The site on the chromosome segregation protein ParM from Serratia posed a mixed chemical problem. A binder had to cover a helical surface rich in alanine and other aliphatic residues while also accommodating nearby charged side chains and the polar backbone of a proline-rich loop.

Target sequence: MPAPSKPGRLSAIQKDVLFLLASIEARGNDRPVPVATLLQMINRVRVESVFATNFRASCHTLGARQLVNTFRNEQRHLALMLTDNGRECAALIVAKRTQVS

Starting nanobody (VHH): QVQLVEYGGGSVQAGGYLRLSCVASGSISSILLRGWYRQAPGKERELVASITRSGFTAYADSVKGRFTISRDNAKNTVYLQMNSLKPEDTAVYYCAAFDGRRGLIFYWGQGTQVTVSS

Predicted structure:
């Protein structure tokens, strides 16, 4: 059986992407999520916005680490979906963030 | 759909040890992560230790080197071995399970009291 993929060193933005993808799946989504939508959601809550080029690079890093699958639609827009390893990594991130205030 | 029951809490003196267990039943095939949280009086509930379905573990800094999470998949049971216990480890310990198919759904046990006296 293949060894599970370690999350390694993930940036705060990469952790946010995994968290958001897990949250969107929790609401019943079964399709890849456009990178532009994820960027929009992340930038809504940040003081300093993340530039699209840097964000796309972070998303490709997640793909290279096999935490997401990457897709392109007919307009060549990038979209993401969690892999099984990505879902495990997202679960760890959610567990760390799930502390009762 | 998932029920969790904790066992093994109790009172010990500082420097002592306890082993907690958490038995899971129900629809557990989609659980991606199981873990232990604790809540001391007047404090927020905090993650202590977790183990993923693939076997990766993570620990709070305050327990690293003293606590070990493990599992027995045949018994659907997760354990927390707590060594070198300190009074500040006194808390209610909760077993938790995270359902990956439904996203952010946690299931919680009822909790078991751990008391460490000086």
């Amino acid at each position: 059986m293949p060894a599970p993929s370690k999350p390694g060193r993930l940036s705060a933005i990469q952790k946010d992407v995994l968290f958001l993808l897990a949250s969107i799946e929790a609401r019943g989504n079964d399709r890849p999520v456009p990178v532009a939508t994820l960027l929009q959601m992340i930038n809504r809550v940040r003081v300093e916005s993340v530039f699209a080029t840097n964000f796309r690079a972070s998303c490709h890093t997640l793909g290279a680490r096999q935490l997401v699958n990457t897709f392109r639609n007919e307009q060549r827009h990038l979209a993401l979906m969690l892999t099984d390893n990505g879902r495990e990594c997202a679960a760890l991130i959610v567990a760390k963030r799930t502390q009762v205030s | 759909q998932v029920q969790l029951v904790e066992y093994g809490g109790g009172s010990v003196q500082a420097g002592g040890y306890l082993r907690l267990s958490c038995v899971a039943s129900g629809s557990i095939s989609s659980i991606l992560l199981r873990g232990w949280y604790r809540q001391a009086p007047g404090k927020e509930r905090e993650l202590v230790a977790s183990i993923t379905r693939s076997g990766f573990t993570a620990y709070a800094d305050s327990v690293k080197g003293r606590f070990t999470i493990s599992r027995d998949n045949a018994k659907n049971t997760v354990y927390l071995q707590m060594n070198s216990l300190k009074p500040e480890d006194t808390a209610v310990y909760y077993c938790a399970a995270f359902d990956g198919r439904r996203g952010l759904i946690f299931y919680w046990g009822q909790g078991t009291q751990v008391t460490v006296s000086s």

Residues are numbered sequentially along each chain, not by an antibody scheme. Every verdict on binding came from a predicted score for the interface, and the structures too were computed rather than measured.

In the starting model, the binder's CDR1 (Leu32, Leu33) and CDR3 (Phe98, Phe106) covered the target helix between Arg87 and Thr98, assisted by framework residues Tyr37 and Leu47. In CDR2, Thr52 and Ser54 hydrogen-bonded to target Glu88. Each variant carried one binder mutation and was compared with the template, the best design up to that point.

## Phe56→Trp

With Phe56→Trp in CDR2, the nanobody was predicted to bind more tightly, and this variant became the template. Phenylalanine had rested against target Ser5 and Lys6. Tryptophan kept both, reached Pro7, Glu88 and Cys89, and hydrogen-bonded to the Pro4 backbone. The backbone of binder Thr57 also gained a hydrogen bond to target Lys6. The larger indole probably helped by bridging loop and helix while offering an NH donor.

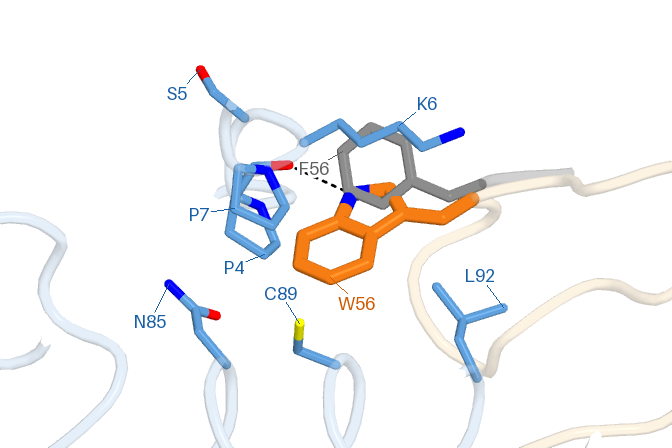
Phe56→Trp near target Pro4 to Pro7, Asn85, Cys89 and Leu92, with the old side chain gray, the new one orange and target residues blue. Throughout, dashed lines are the polar contacts of just the one model drawn; the text counts only contacts that most of the models share.

## Ser54→Tyr

Ser54→Tyr, also in CDR2, was superior by the score and was carried forward. Serine had hydrogen-bonded to target Glu88 through both side chain and backbone. Tyrosine retained the backbone bond, added one to Asn85 and lay against Ala3, Pro4, Asp84, Asn85 and Glu88. This broader coverage apparently outweighed losing the serine hydroxyl's bond and the contact between binder Leu32 and target Ala91.

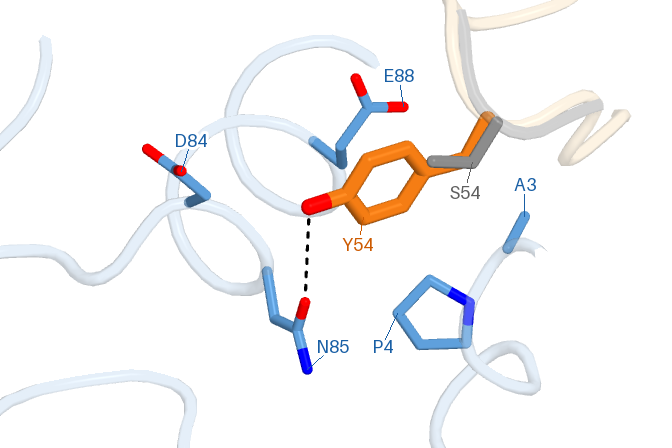
Ser54→Tyr with target Ala3, Pro4, Asp84, Asn85 and Glu88.

## Gly100→Ser

Gly100→Ser in CDR3 left predicted binding essentially unchanged, and the template kept glycine. Either residue only grazed target Ala26, so the added hydroxyl seemed to have no partner.

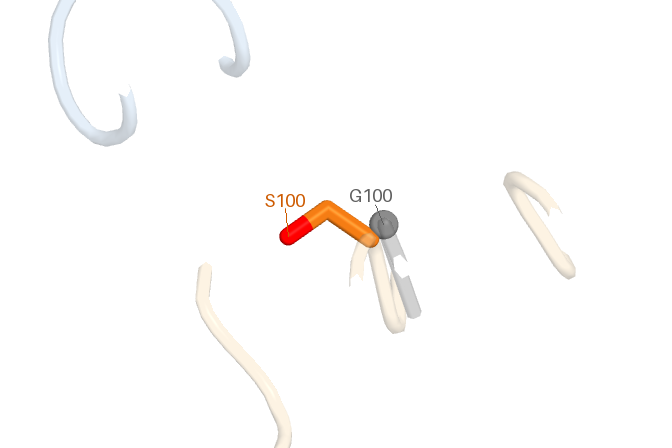
Gly100→Ser, with no target residue near enough to draw.

## Thr52→Ser

The CDR2 variant Thr52→Ser was expected to be a much weaker binder and was dropped. Serine preserved the hydrogen bond to target Glu88 but lost threonine's contact with Leu92, and binder Leu104 parted from target Ser23. The hydroxyl alone was evidently insufficient, suggesting that threonine's methyl group supplied useful nonpolar contact.

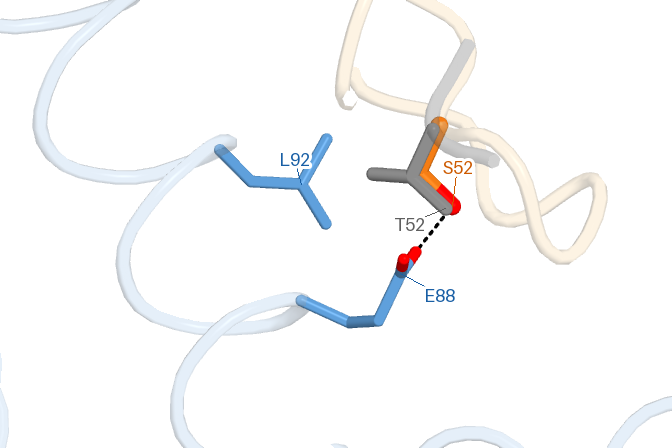
Thr52→Ser beside target Glu88 and Leu92.

## Ser50→Arg

Ser50→Arg in CDR2 was far inferior by the score and was not retained. Serine had made only glancing contact with target Leu92. The arginine variant could not be placed reliably, leaving its contacts unknown, but a long, charged side chain may have found too little room beside this nonpolar patch.

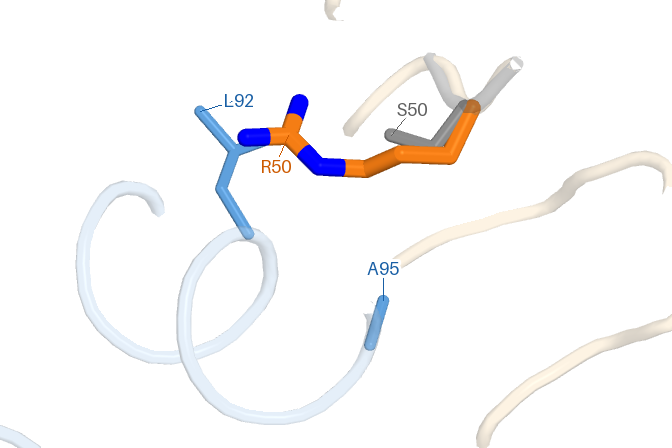
Ser50→Arg laid onto the template's pose, near target Leu92 and Ala95.

## Trp56→Phe

The reversion Trp56→Phe was predicted to bind far more weakly, so tryptophan stayed. In the template it spanned target Pro4 to Pro7 and Asn85, Glu88, Cys89 and Leu92. Phenylalanine touched only Pro4, Ser5 and Lys6, without the Pro4 hydrogen bond. Binder Tyr54 also lost its hold on target Asn85, and binder Thr57 its bond to Lys6, implying that the indole supported its neighbours.

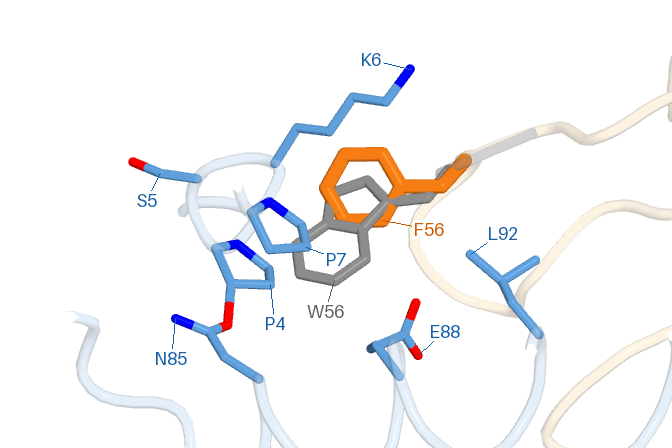
Trp56→Phe with target Pro4 to Pro7, Asn85, Glu88 and Leu92.

## Trp56→Tyr

By the score, Trp56→Tyr was greatly inferior, and it was discarded. No dependable arrangement of the complex emerged. Tyrosine is aromatic and can donate a hydrogen bond, but its smaller ring and differently placed donor presumably could not reproduce tryptophan's bridge between the target's loop and helix.

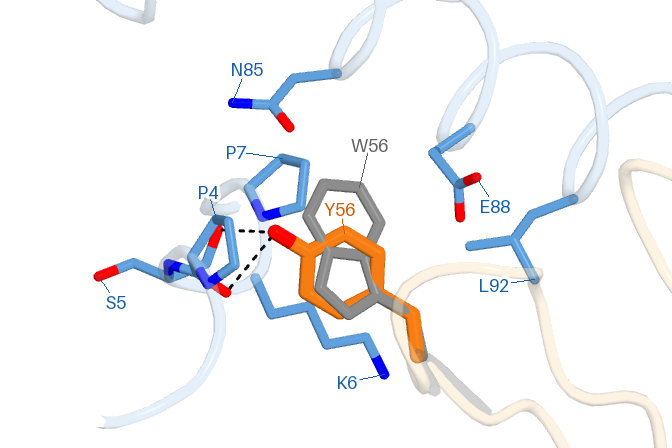
Trp56→Tyr among target Pro4 to Pro7, Asn85, Glu88 and Leu92.

## Leu33→Phe

Leu33→Phe in CDR1 was expected to give a far weaker binder, and leucine was kept. Leucine had contacted target Ala91, Leu92 and Ala95, whereas phenylalanine reached only the alanines. Binder Phe98 also lost contact with Ala91. The flat, rigid ring probably fitted this part of the helix less well than a branched aliphatic chain.

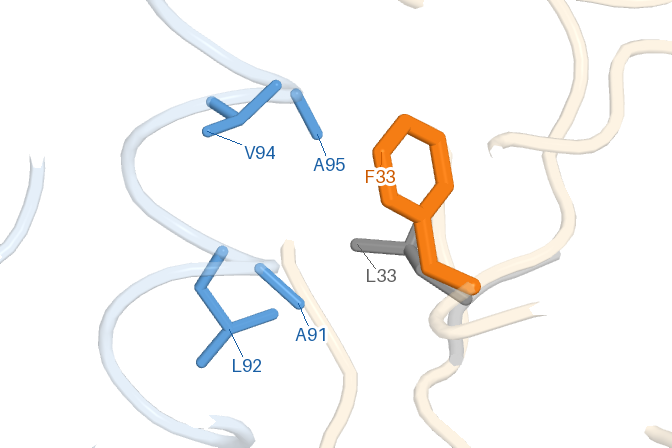
Leu33→Phe against target Ala91, Leu92, Val94 and Ala95.

## Trp56→Gln

With Trp56→Gln, the nanobody was predicted to bind much more weakly, and the template stood. The modelled placement was too uncertain to assign contacts. Glutamine offers an NH donor, as tryptophan does, but probably lacked the broad surface needed to cover target Pro7, Cys89 and their surroundings.

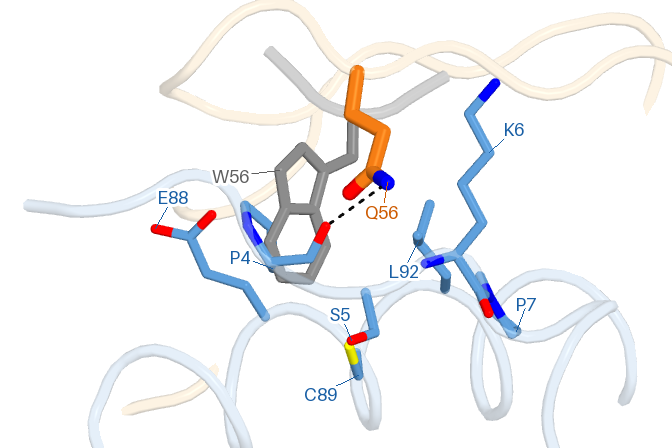
Trp56→Gln with target Pro4 to Pro7, Glu88, Cys89 and Leu92.

## Thr57→Lys

Thr57→Lys in CDR2 scored about level with the template and was not adopted. Both residues hydrogen-bonded to target Lys6 through their own backbone, which likely explains the tolerance of a longer, charged side chain.

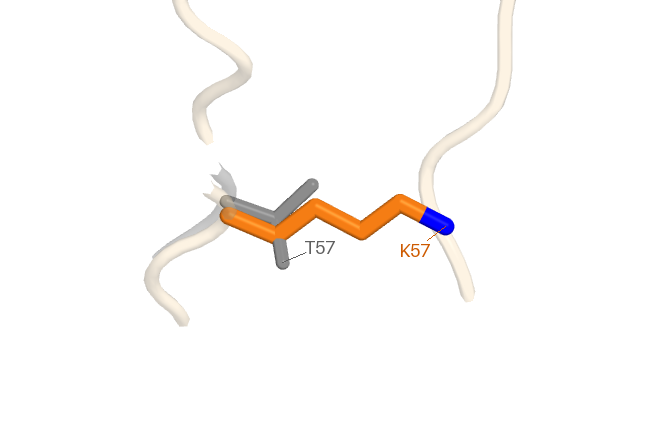
Thr57→Lys, with no target residue close enough to show.

## Thr52→His

The Thr52→His variant was far inferior by the score and was set aside. Threonine had combined a hydrogen bond to target Glu88 with contact to Leu92, while histidine yielded no trustworthy model of the complex. Together with the serine result, this suggested a closely fitted position where an imidazole was too bulky.

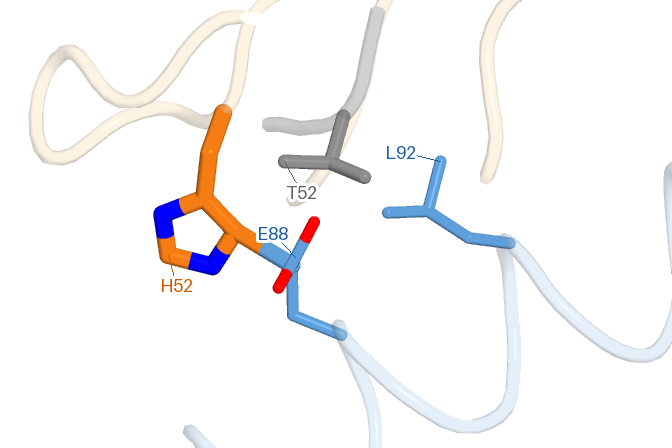
Thr52→His near target Glu88 and Leu92.

## Trp56→Ile

Trp56→Ile was expected to make a much weaker binder and went no further. Its position on the target remained unresolved. Isoleucine has neither the reach of the indole nor a side-chain donor for the target's Pro4 backbone, so hydrophobicity alone appeared inadequate here.

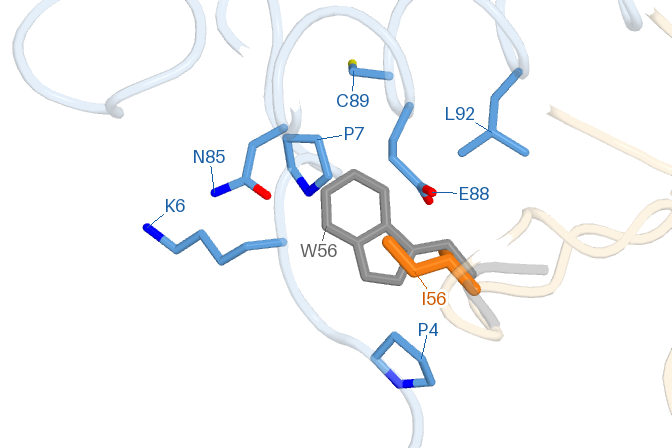
Trp56→Ile with target Pro4, Lys6, Pro7, Asn85, Glu88, Cys89 and Leu92.

## Phe98→Trp

The CDR3 variant Phe98→Trp was predicted to bind far more tightly and became the template. Both rings lay against target Ala91 and Val94. Elsewhere, binder Leu32 gained contact with target Arg87, and binder Thr52 with Glu88, while binder Arg53 lost a salt bridge to Glu88 and Trp56 lost contact with Leu92. The larger ring may have covered the same nonpolar patch more fully, but these mixed changes did not explain the size of the gain.

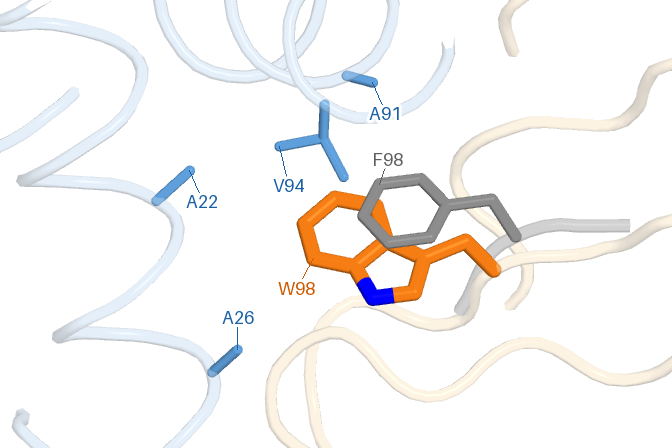
Phe98→Trp with target Ala22, Ala26, Ala91 and Val94.

## Leu32→Gly

Leu32→Gly in CDR1 was greatly inferior by the score, so leucine remained. It had leaned on target Arg87, whereas glycine made no consistent contact. Binder Tyr54, Leu104 and Phe106 also lost target Ala3, Phe19 and Val94, respectively, although the backbone of binder Arg53 gained a hydrogen bond to Glu88. Glycine may have both removed useful surface and loosened the loop.

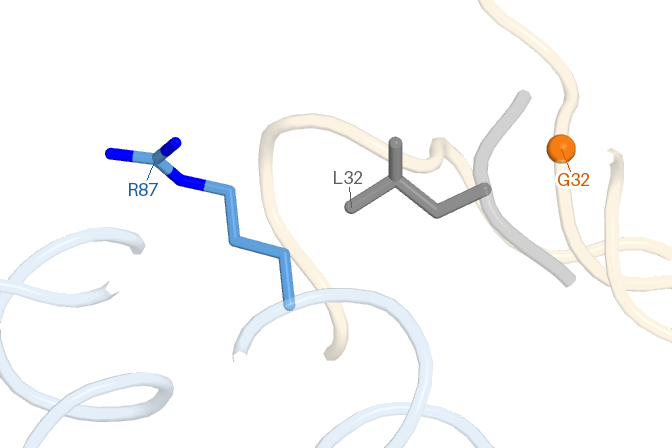
Leu32→Gly beside target Arg87.

## Ser50→Thr

Ser50→Thr was expected to yield a weaker binder and was not kept. Both residues only brushed target Leu92 and Ala95, but binder Leu47 lost contact with Ala95, and binder Thr52 no longer nestled against Glu88. As with arginine, though less severely, extra bulk here may have disturbed the surrounding fit.

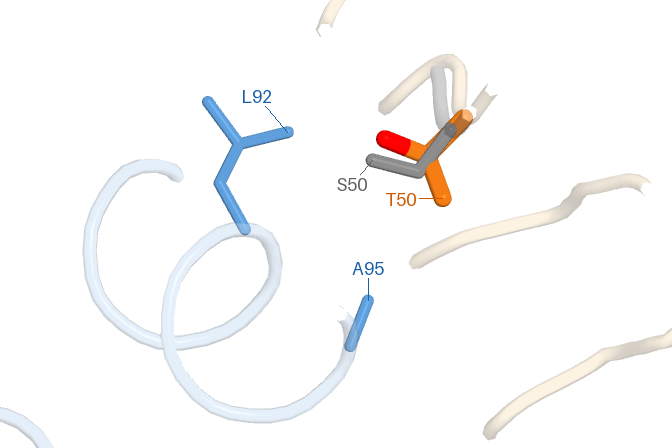
Ser50→Thr near target Leu92 and Ala95.

## Arg102→Gly

Predicted binding was about the same after Arg102→Gly in CDR3, and the template kept arginine. Arginine had scarcely reached target Ala26, whereas glycine formed a main-chain hydrogen bond with that residue's backbone. The side chain seemed dispensable, and the new bond brought no evident net benefit.

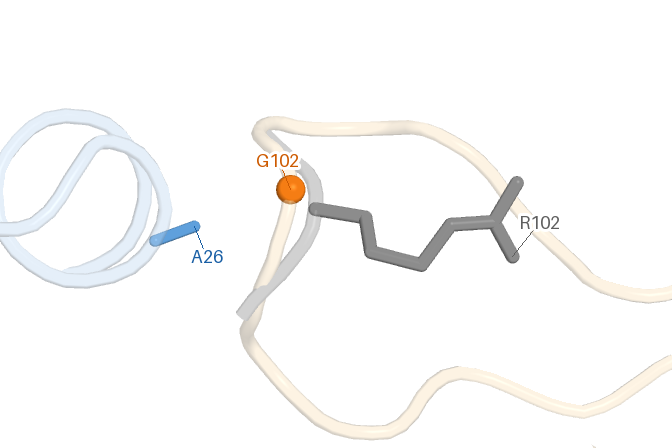
Arg102→Gly beside target Ala26.

## Final design

The best design combined Phe56→Trp, Ser54→Tyr and Phe98→Trp. It was predicted to bind far more tightly than the starting nanobody, and its interface was modelled with confidence.

Final sequence: QVQLVEYGGGSVQAGGYLRLSCVASGSISSILLRGWYRQAPGKERELVASITRYGWTAYADSVKGRFTISRDNAKNTVYLQMNSLKPEDTAVYYCAAWDGRRGLIFYWGQGTQVTVSS

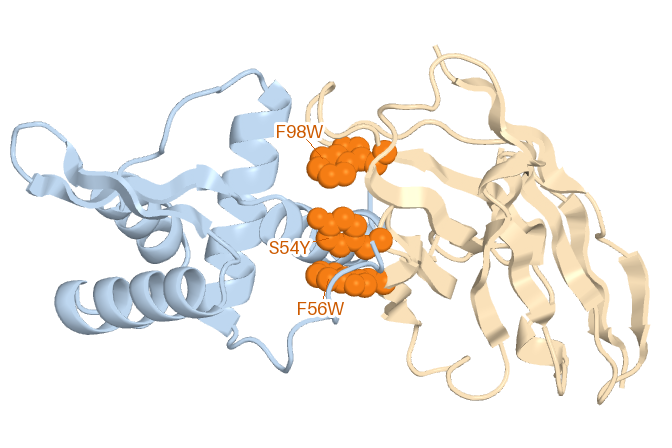
The final complex, with the target pale blue, the binder pale orange and side chains that differ from the start as orange spheres.

## What the predictions favored

The predictions favored large aromatic side chains at three binder positions. Trp56 joined the target's Pro4 to Pro7 loop to the helix and hydrogen-bonded to the loop backbone, and Phe, Tyr, Gln and Ile all fell far short of it. Tyr54 covered the adjoining surface and bonded to target Asn85, while Trp98 covered target Ala91 and Val94.

Around these, shape appeared to matter more than bulk. The preferred binder had threonine at 52, pairing a hydroxyl for target Glu88 with a methyl group near Leu92, leucines at 32 and 33 against the helix, and a small serine at 50. The changes to avoid were replacing Trp56, enlarging Ser50, trimming or enlarging Thr52, placing phenylalanine at 33 and removing the Leu32 side chain. The mutations tried at binder positions 57, 100 and 102, where contact was marginal or made through the backbone, had little predicted effect.